# Fitting a helical minibinder to YneQ

The site on YneQ, from Bacilli, poses a problem of mixed chemistry: aromatic and aliphatic side chains lie among charged ones, and a binder must cover the former while accommodating the latter. The structures and outcomes here are all computed rather than measured, and real binding may differ.

Target sequence: MAFGIRRQDLKKWKREVQSGKVALITHYWYDERFPQYKTVTKAGCANRETLISWGEKHGLRPEWIHNRDPFPHFDLVGEWESGILESERHDPHAVIVNVIRRS

Starting binder: SREVKRELDRRFSAFMKELRRKIKGLTQEEADEMVREFMRRLRAYVKREGEETEEVQDQLSEIEFLAESMIDDFFELPAMLGQ

A model of the two together, with the target as the first chain:
């Protein structure tokens, strides 16, 4: 089953991540161990120091970074996801590629 | 061209359903190998069709990334959520 990412949105997210910006993209996801969570938000940046510093600002631990070459990123769910998306929505430098809310 | 891109989408959708069904019984290494095998088959198909366009290579990269993401989320989110 597809996870609700449009191809063009993923391409844009990859471009922004490779440019050295912290970019966010949200997709559908289901895990029966955590049935209350329906989405995951990826926050990635090709510059690991930038991503680590960004993560620490939000209380994220560096060991949670998924090192999937060439797009290191955090996967955010639940209150991490909602809190960080709200914070980033008010940051004029933030790159939010897609939020699953039909906007 | 369009036919190759549609076929990649069909194969990806079927693979993700299979991975989702099986992943509960796999180690992370086994799941990663399942993705590597799938990508090997996809790249072989693209090569046989002679489709070397940047667009098709981008699609292959996106497919691999999304499949890998599912594996990472399945095995690593419990630690982030305090499990």

The 83-residue binder met the site mainly through helix 3. Each variant was made from the baseline, the best design at that point, and compared with it.

## F65N/E68Q

Introduced into the baseline, F65N/E68Q produced a large loss in predicted binding. On helix 3, Phe65 had nestled among the target's Leu10, Trp13, Lys14, Lys42 and His73, while Glu68 lay against target Arg68. The variant could not be placed reliably. Losing the ring is a plausible cause, though neither mutation was isolated.

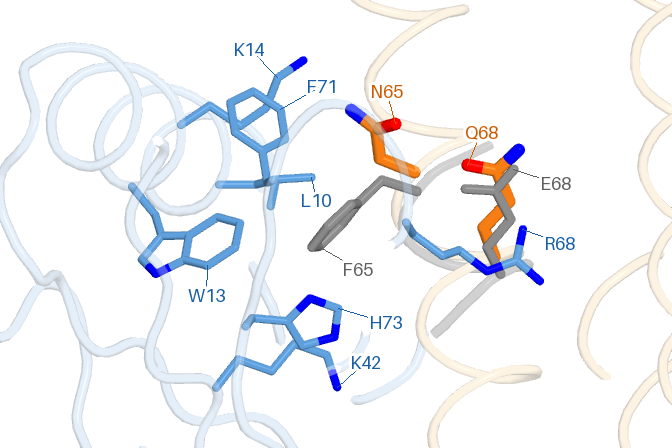
F65N/E68Q near target Leu10, Trp13 and Arg68, with old side chains gray, new ones orange and target residues blue. Here and below, any dashes link polar atoms that lie close in one sampled model; the discussion ignores those that don't recur across predictions.

## M16F/E68T

Variant M16F/E68T was predicted to bind about as well as the baseline and was not kept. Phe16 on helix 1 reached target Phe3, where methionine had only grazed target Met1, but Thr68 nearly lost target Arg68. The changes may have cancelled, or both mattered little.

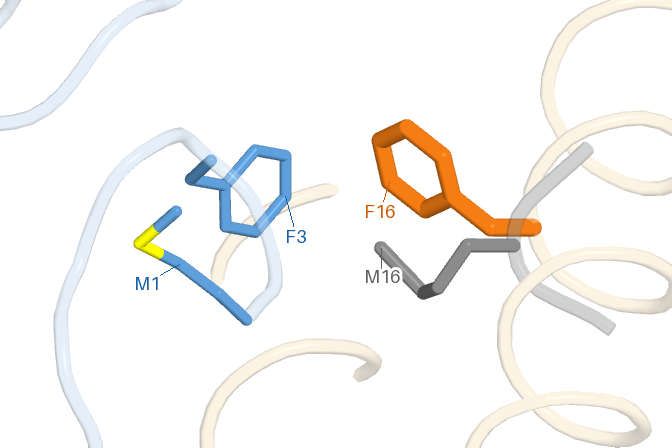
M16F beside target Met1 and Phe3.

## D32G/L77H

The D32G/L77H variant's predicted affinity decreased. Asp32 on helix 2 had formed a salt bridge with target Arg68, and Leu77 on helix 3 had covered target Trp29 and Val77. Glycine can loosen a helix and histidine is more polar than leucine, but without a dependable model of the complex either explanation remained tentative.

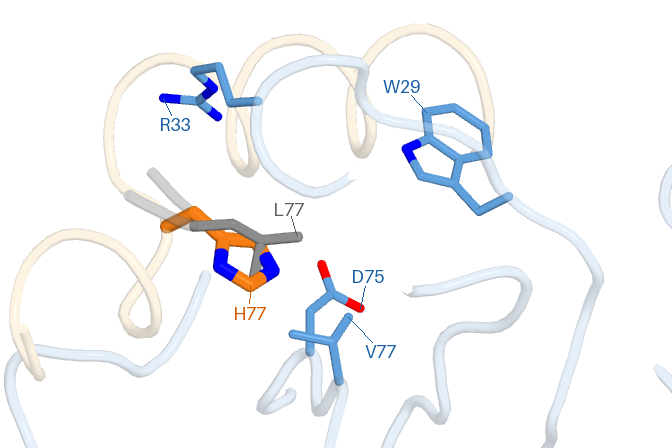
L77H near target Trp29 and Val77.

## D73L/A79K

With D73L/A79K, predicted affinity improved greatly, and this became the baseline. On helix 3, Asp73 had sat against target Trp29 and the like-charged Asp75. Leu73 kept both neighbours and added target Val40, probably replacing repulsion with hydrophobic packing. Ala79 had skimmed target Trp64, and Lys79 found no lasting partner. The contacts point to Leu73, although it was not introduced alone.

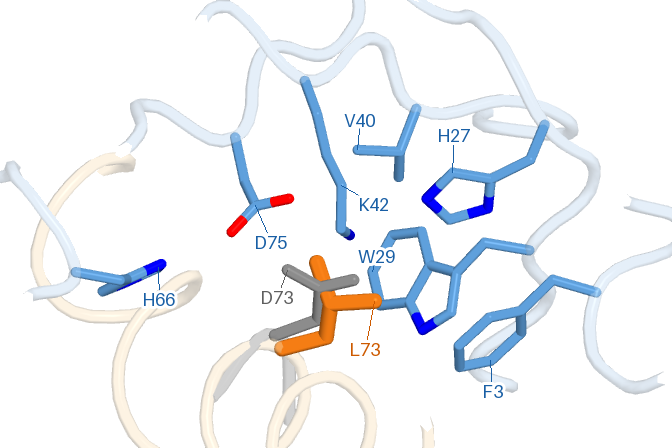
D73L among target Trp29, Val40 and Asp75.

## D32Y/L73N

Introducing D32Y/L73N produced a loss in predicted binding. Tyr32 traded the salt bridge to target Arg68 for a hydrogen bond and packing. Asn73 hydrogen-bonded to target Asp75 but gave up target Val40, suggesting that a polar bond was a poor substitute for nonpolar contact here.

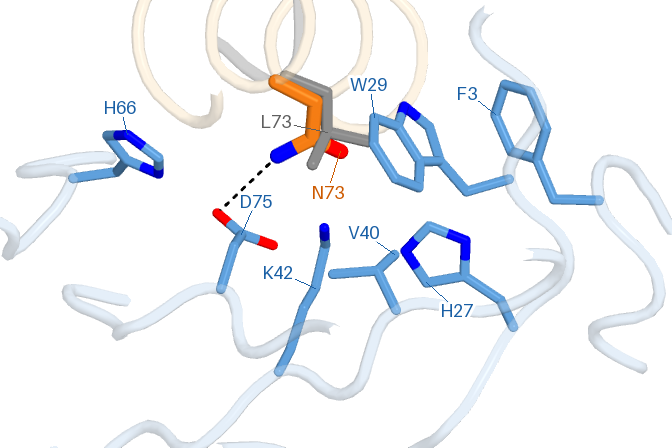
L73N among target Trp29, Val40 and Asp75.

## F65D/F74E

Variant F65D/F74E was modelled as a severely compromised binder. Asp65 exchanged the ring's broad packing for a salt bridge to target Lys14. Glu74 kept phenylalanine's backbone hydrogen bond to target Arg33 and paired with its charge, but also approached target Asp31. The new ion pairs apparently could not repay the lost aromatic surface.

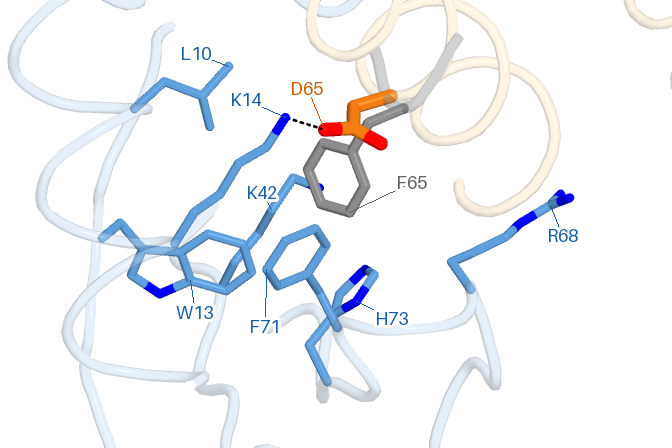
F65D near target Leu10, Trp13 and Lys14.

## E62Y/L73R

The E62Y/L73R variant's computed affinity fell sharply. Tyr62 on helix 3 surrendered a salt bridge to target Arg7 but lay against target Ile5 and hydrogen-bonded to its backbone. Arg73 stayed on target Trp29 while losing the target's Val40 and Asp75. As with Asn73, lost leucine packing may have contributed.

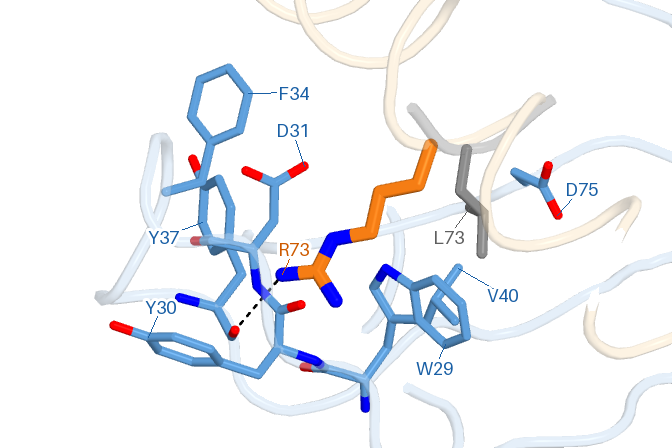
L73R near target Trp29, Val40 and Asp75.

## E62L

With E62L, predicted affinity improved, and the mutation was carried forward. Leucine gave up the salt bridge to target Arg7, yet still touched that residue and target Leu10, and added target Ile5. A compact hydrophobic side chain seemed to suit this patch. Elsewhere, binder Phe12 met target Phe3 and binder Glu54 paired with target Lys11, while binder Phe65 shed some contacts.

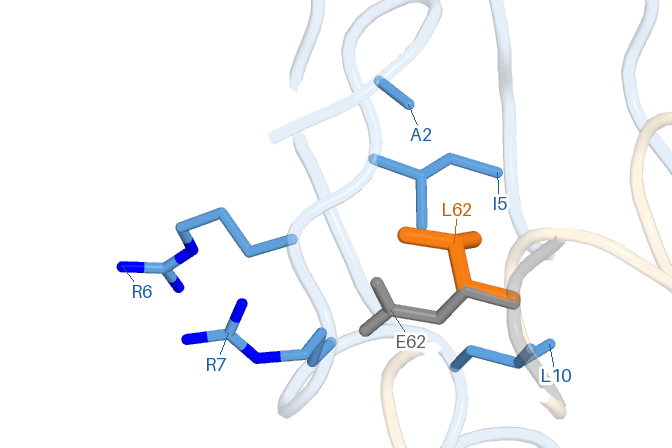
E62L near target Ile5, Arg7 and Leu10, with the old binder laid onto the new pose.

## L66Y/M80R

Introduced into this baseline, L66Y/M80R weakened predicted binding. On helix 3, Leu66 had touched the target's Ala2, Phe3 and His27; tyrosine exchanged Ala2 for Ile5. Met80 had spanned target Trp64 and Trp80; arginine held only Trp64. Both new residues hydrogen-bonded to the target backbone, apparently too little compensation for the disturbed packing.

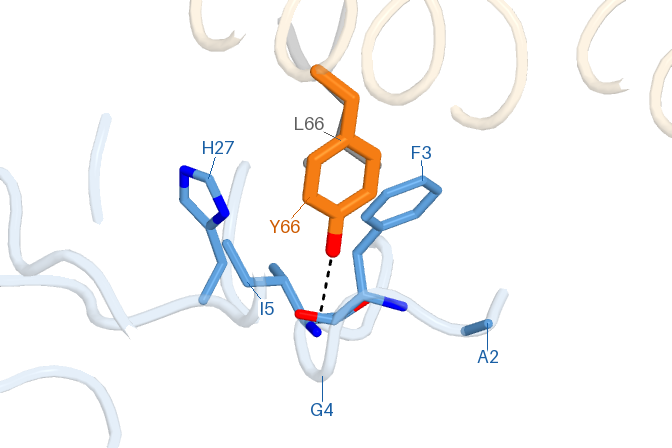
L66Y near target Phe3, Ile5 and His27.

## L66M/P78E

Variant L66M/P78E behaved as a much poorer binder in the prediction. Met66 retained only target Phe3. Pro78, late in helix 3, had rested on target Phe34, whereas glutamate merely brushed target Arg33. Thinner nonpolar contact at both places could explain the loss.

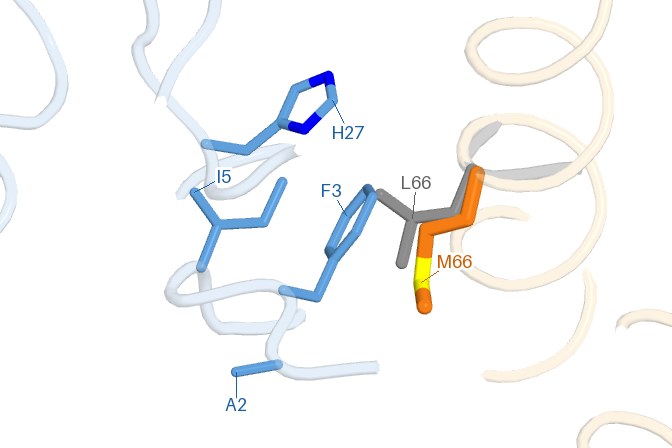
L66M near target Ala2, Phe3 and His27.

## E51A

The E51A variant's predicted affinity was essentially maintained, and the baseline stood. Neither glutamate nor alanine at this binder loop position made persistent contact with YneQ.

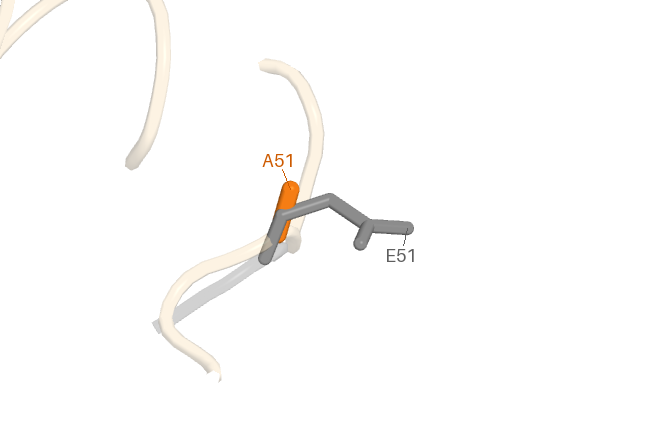
E51A, with no target residue close enough to draw.

## F65Y

With F65Y, predicted affinity diminished greatly. Tyrosine hydrogen-bonded to target His27 but lost target Trp13, and the binder's Leu62 and Leu66 lost target Ile5 and Phe3, respectively. Accommodating a single hydroxyl seems to have shifted the ring and unsettled its neighbours.

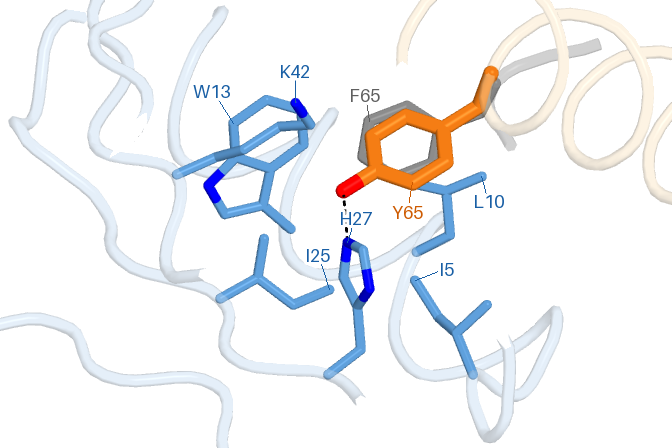
F65Y among target Leu10, Trp13 and His27.

## L62H

Introducing L62H produced a loss in computed binding. Histidine stayed against target Arg7 and Leu10 but left target Ile5, and the outlying contacts that had arrived with Leu62 disappeared. This again suggested a preference for an aliphatic side chain.

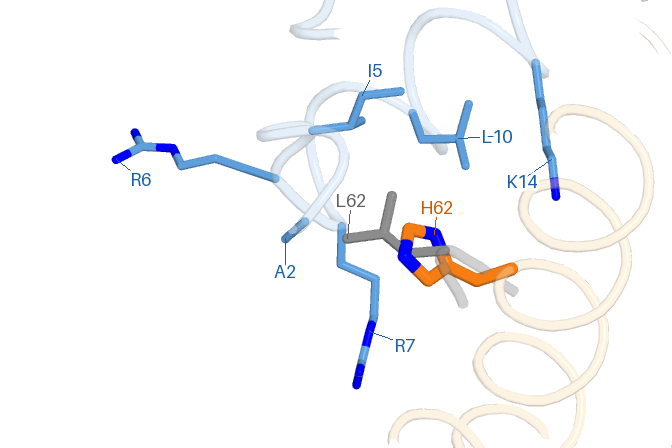
L62H near target Ile5, Arg7 and Leu10.

## E68L/S69A

Variant E68L/S69A was predicted to be a weaker binder. Leu68 lay against target Arg68 as glutamate had. Ser69, midway along helix 3, had hydrogen-bonded to target His27 and Lys42, which alanine's methyl group cannot do, making it the likelier source of the loss.

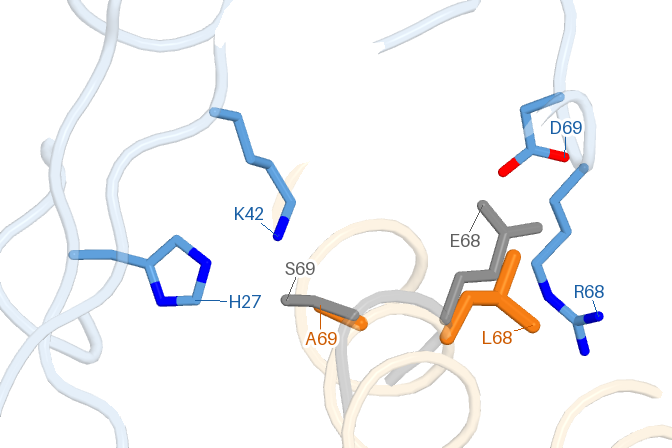
E68L/S69A near target His27, Lys42 and Arg68.

## D32Y/L81Y

The D32Y/L81Y variant's modelled affinity was roughly maintained, and neither mutation was kept. Tyr32 again hydrogen-bonded to target Arg68 in place of the salt bridge. At the end of helix 3, Tyr81 left target Phe34 for target Val77 and Trp80. The apparent tolerance of Tyr32 suggests that Asn73 caused the earlier D32Y/L73N loss.

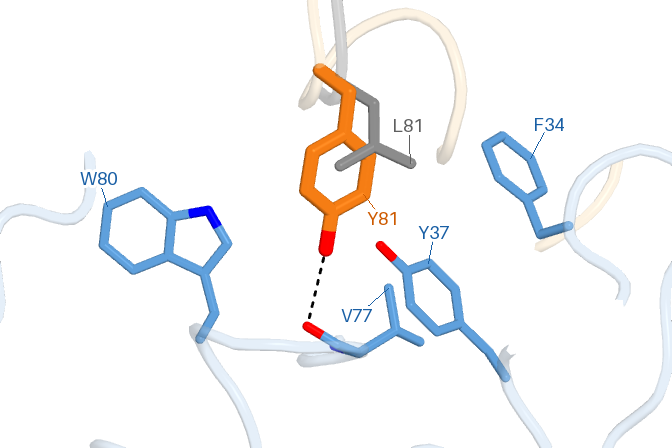
L81Y near target Phe34, Val77 and Trp80.

## K5L/E76G

With K5L/E76G, predicted affinity improved, and both mutations entered the baseline. Position 5 on helix 1 only grazed target Arg7, before and after. Gly76 on helix 3 gave up most of glutamate's contact with target His66, while binder Pro78 gained target Arg33. These contacts do not readily explain the improvement.

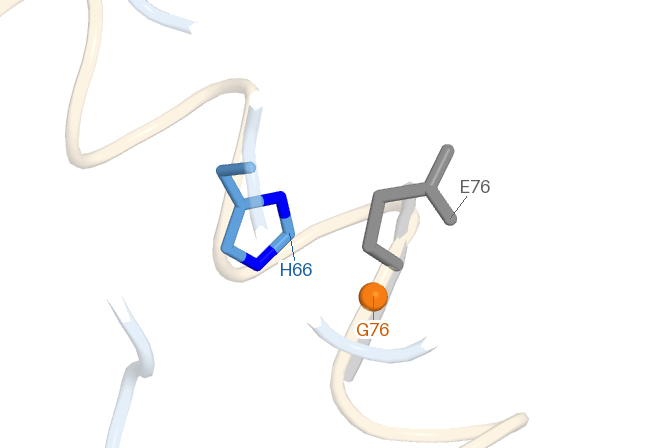
E76G beside target His66.

## F12V/G76A

Introduced into that baseline, F12V/G76A reduced predicted binding. The shorter Val12 on helix 1 no longer reached target Phe3, while Ala76, like glycine, scarcely met target His66. Binder Met80 also lost target Trp80. The missing ring is the simpler explanation, but alanine may have contributed.

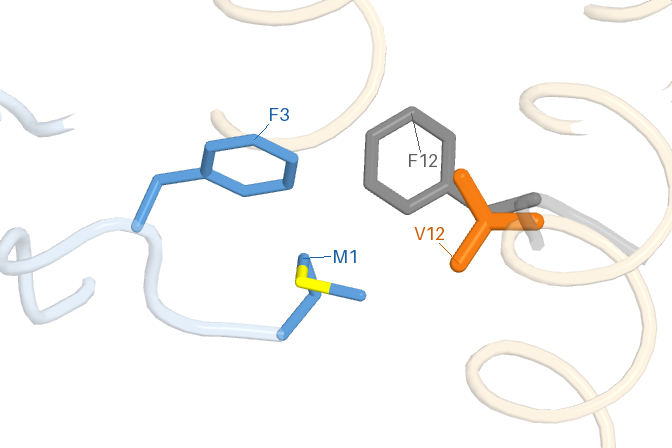
F12V near target Met1 and Phe3.

## D72S

Variant D72S was modelled as a compromised binder. On helix 3, Asp72 had formed a salt bridge with target Arg68 and a hydrogen bond with target His73. Serine still touched target His66 and hydrogen-bonded to Arg68, but lost the ion pair and the His73 bond. The carboxylate apparently earned its place despite nearby target Asp75.

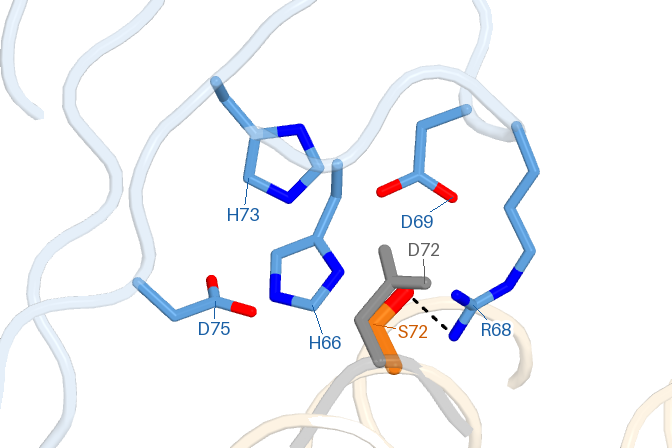
D72S among target His66, Arg68, His73 and Asp75.

## The final design: K5L/E62L/D73L/E76G/A79K

The best design combined D73L/A79K, E62L and K5L/E76G. It was predicted to bind far better than the start, with a confidently modelled interface.

Final sequence: SREVLRELDRRFSAFMKELRRKIKGLTQEEADEMVREFMRRLRAYVKREGEETEEVQDQLSLIEFLAESMIDLFFGLPKMLGQ

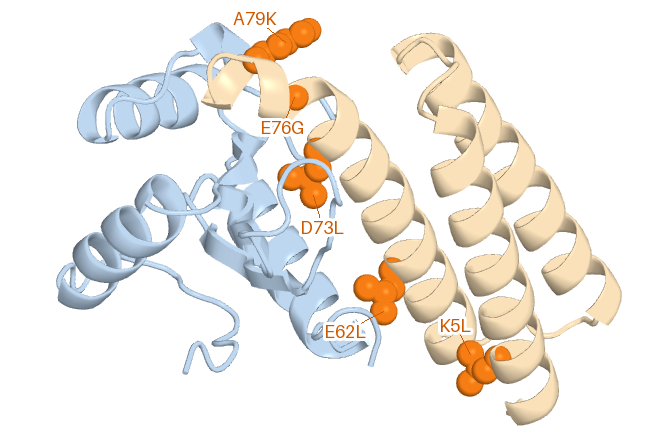
The final complex, with YneQ pale blue, the binder pale orange and side chains that differ from the start as orange spheres.

## What YneQ wants from a binder

The predictions favored a closely fitted hydrophobic face on helix 3. The clearest cases were binder Leu62 and Phe65, over the target's Ile5, Leu10 and Trp13. Paired mutations gave less direct support for binder Leu73 and Leu77 around target Trp29, binder Phe12 and Leu66 around target Phe3, and binder Pro78 and Met80 against the target's Phe34, Trp64 and Trp80.

Polar residues were favored where they had particular partners: a carboxylate at binder position 72 for target Arg68 and His73, and probably a small hydroxyl at 69 for target His27 and Lys42.

The predictions argued against adding polarity at binder position 65, even tyrosine's hydroxyl, against glutamate or histidine at 62, and probably against charged or polar residues at 73. New hydrogen bonds and salt bridges generally failed to preserve predicted affinity when they came at the cost of hydrophobic packing.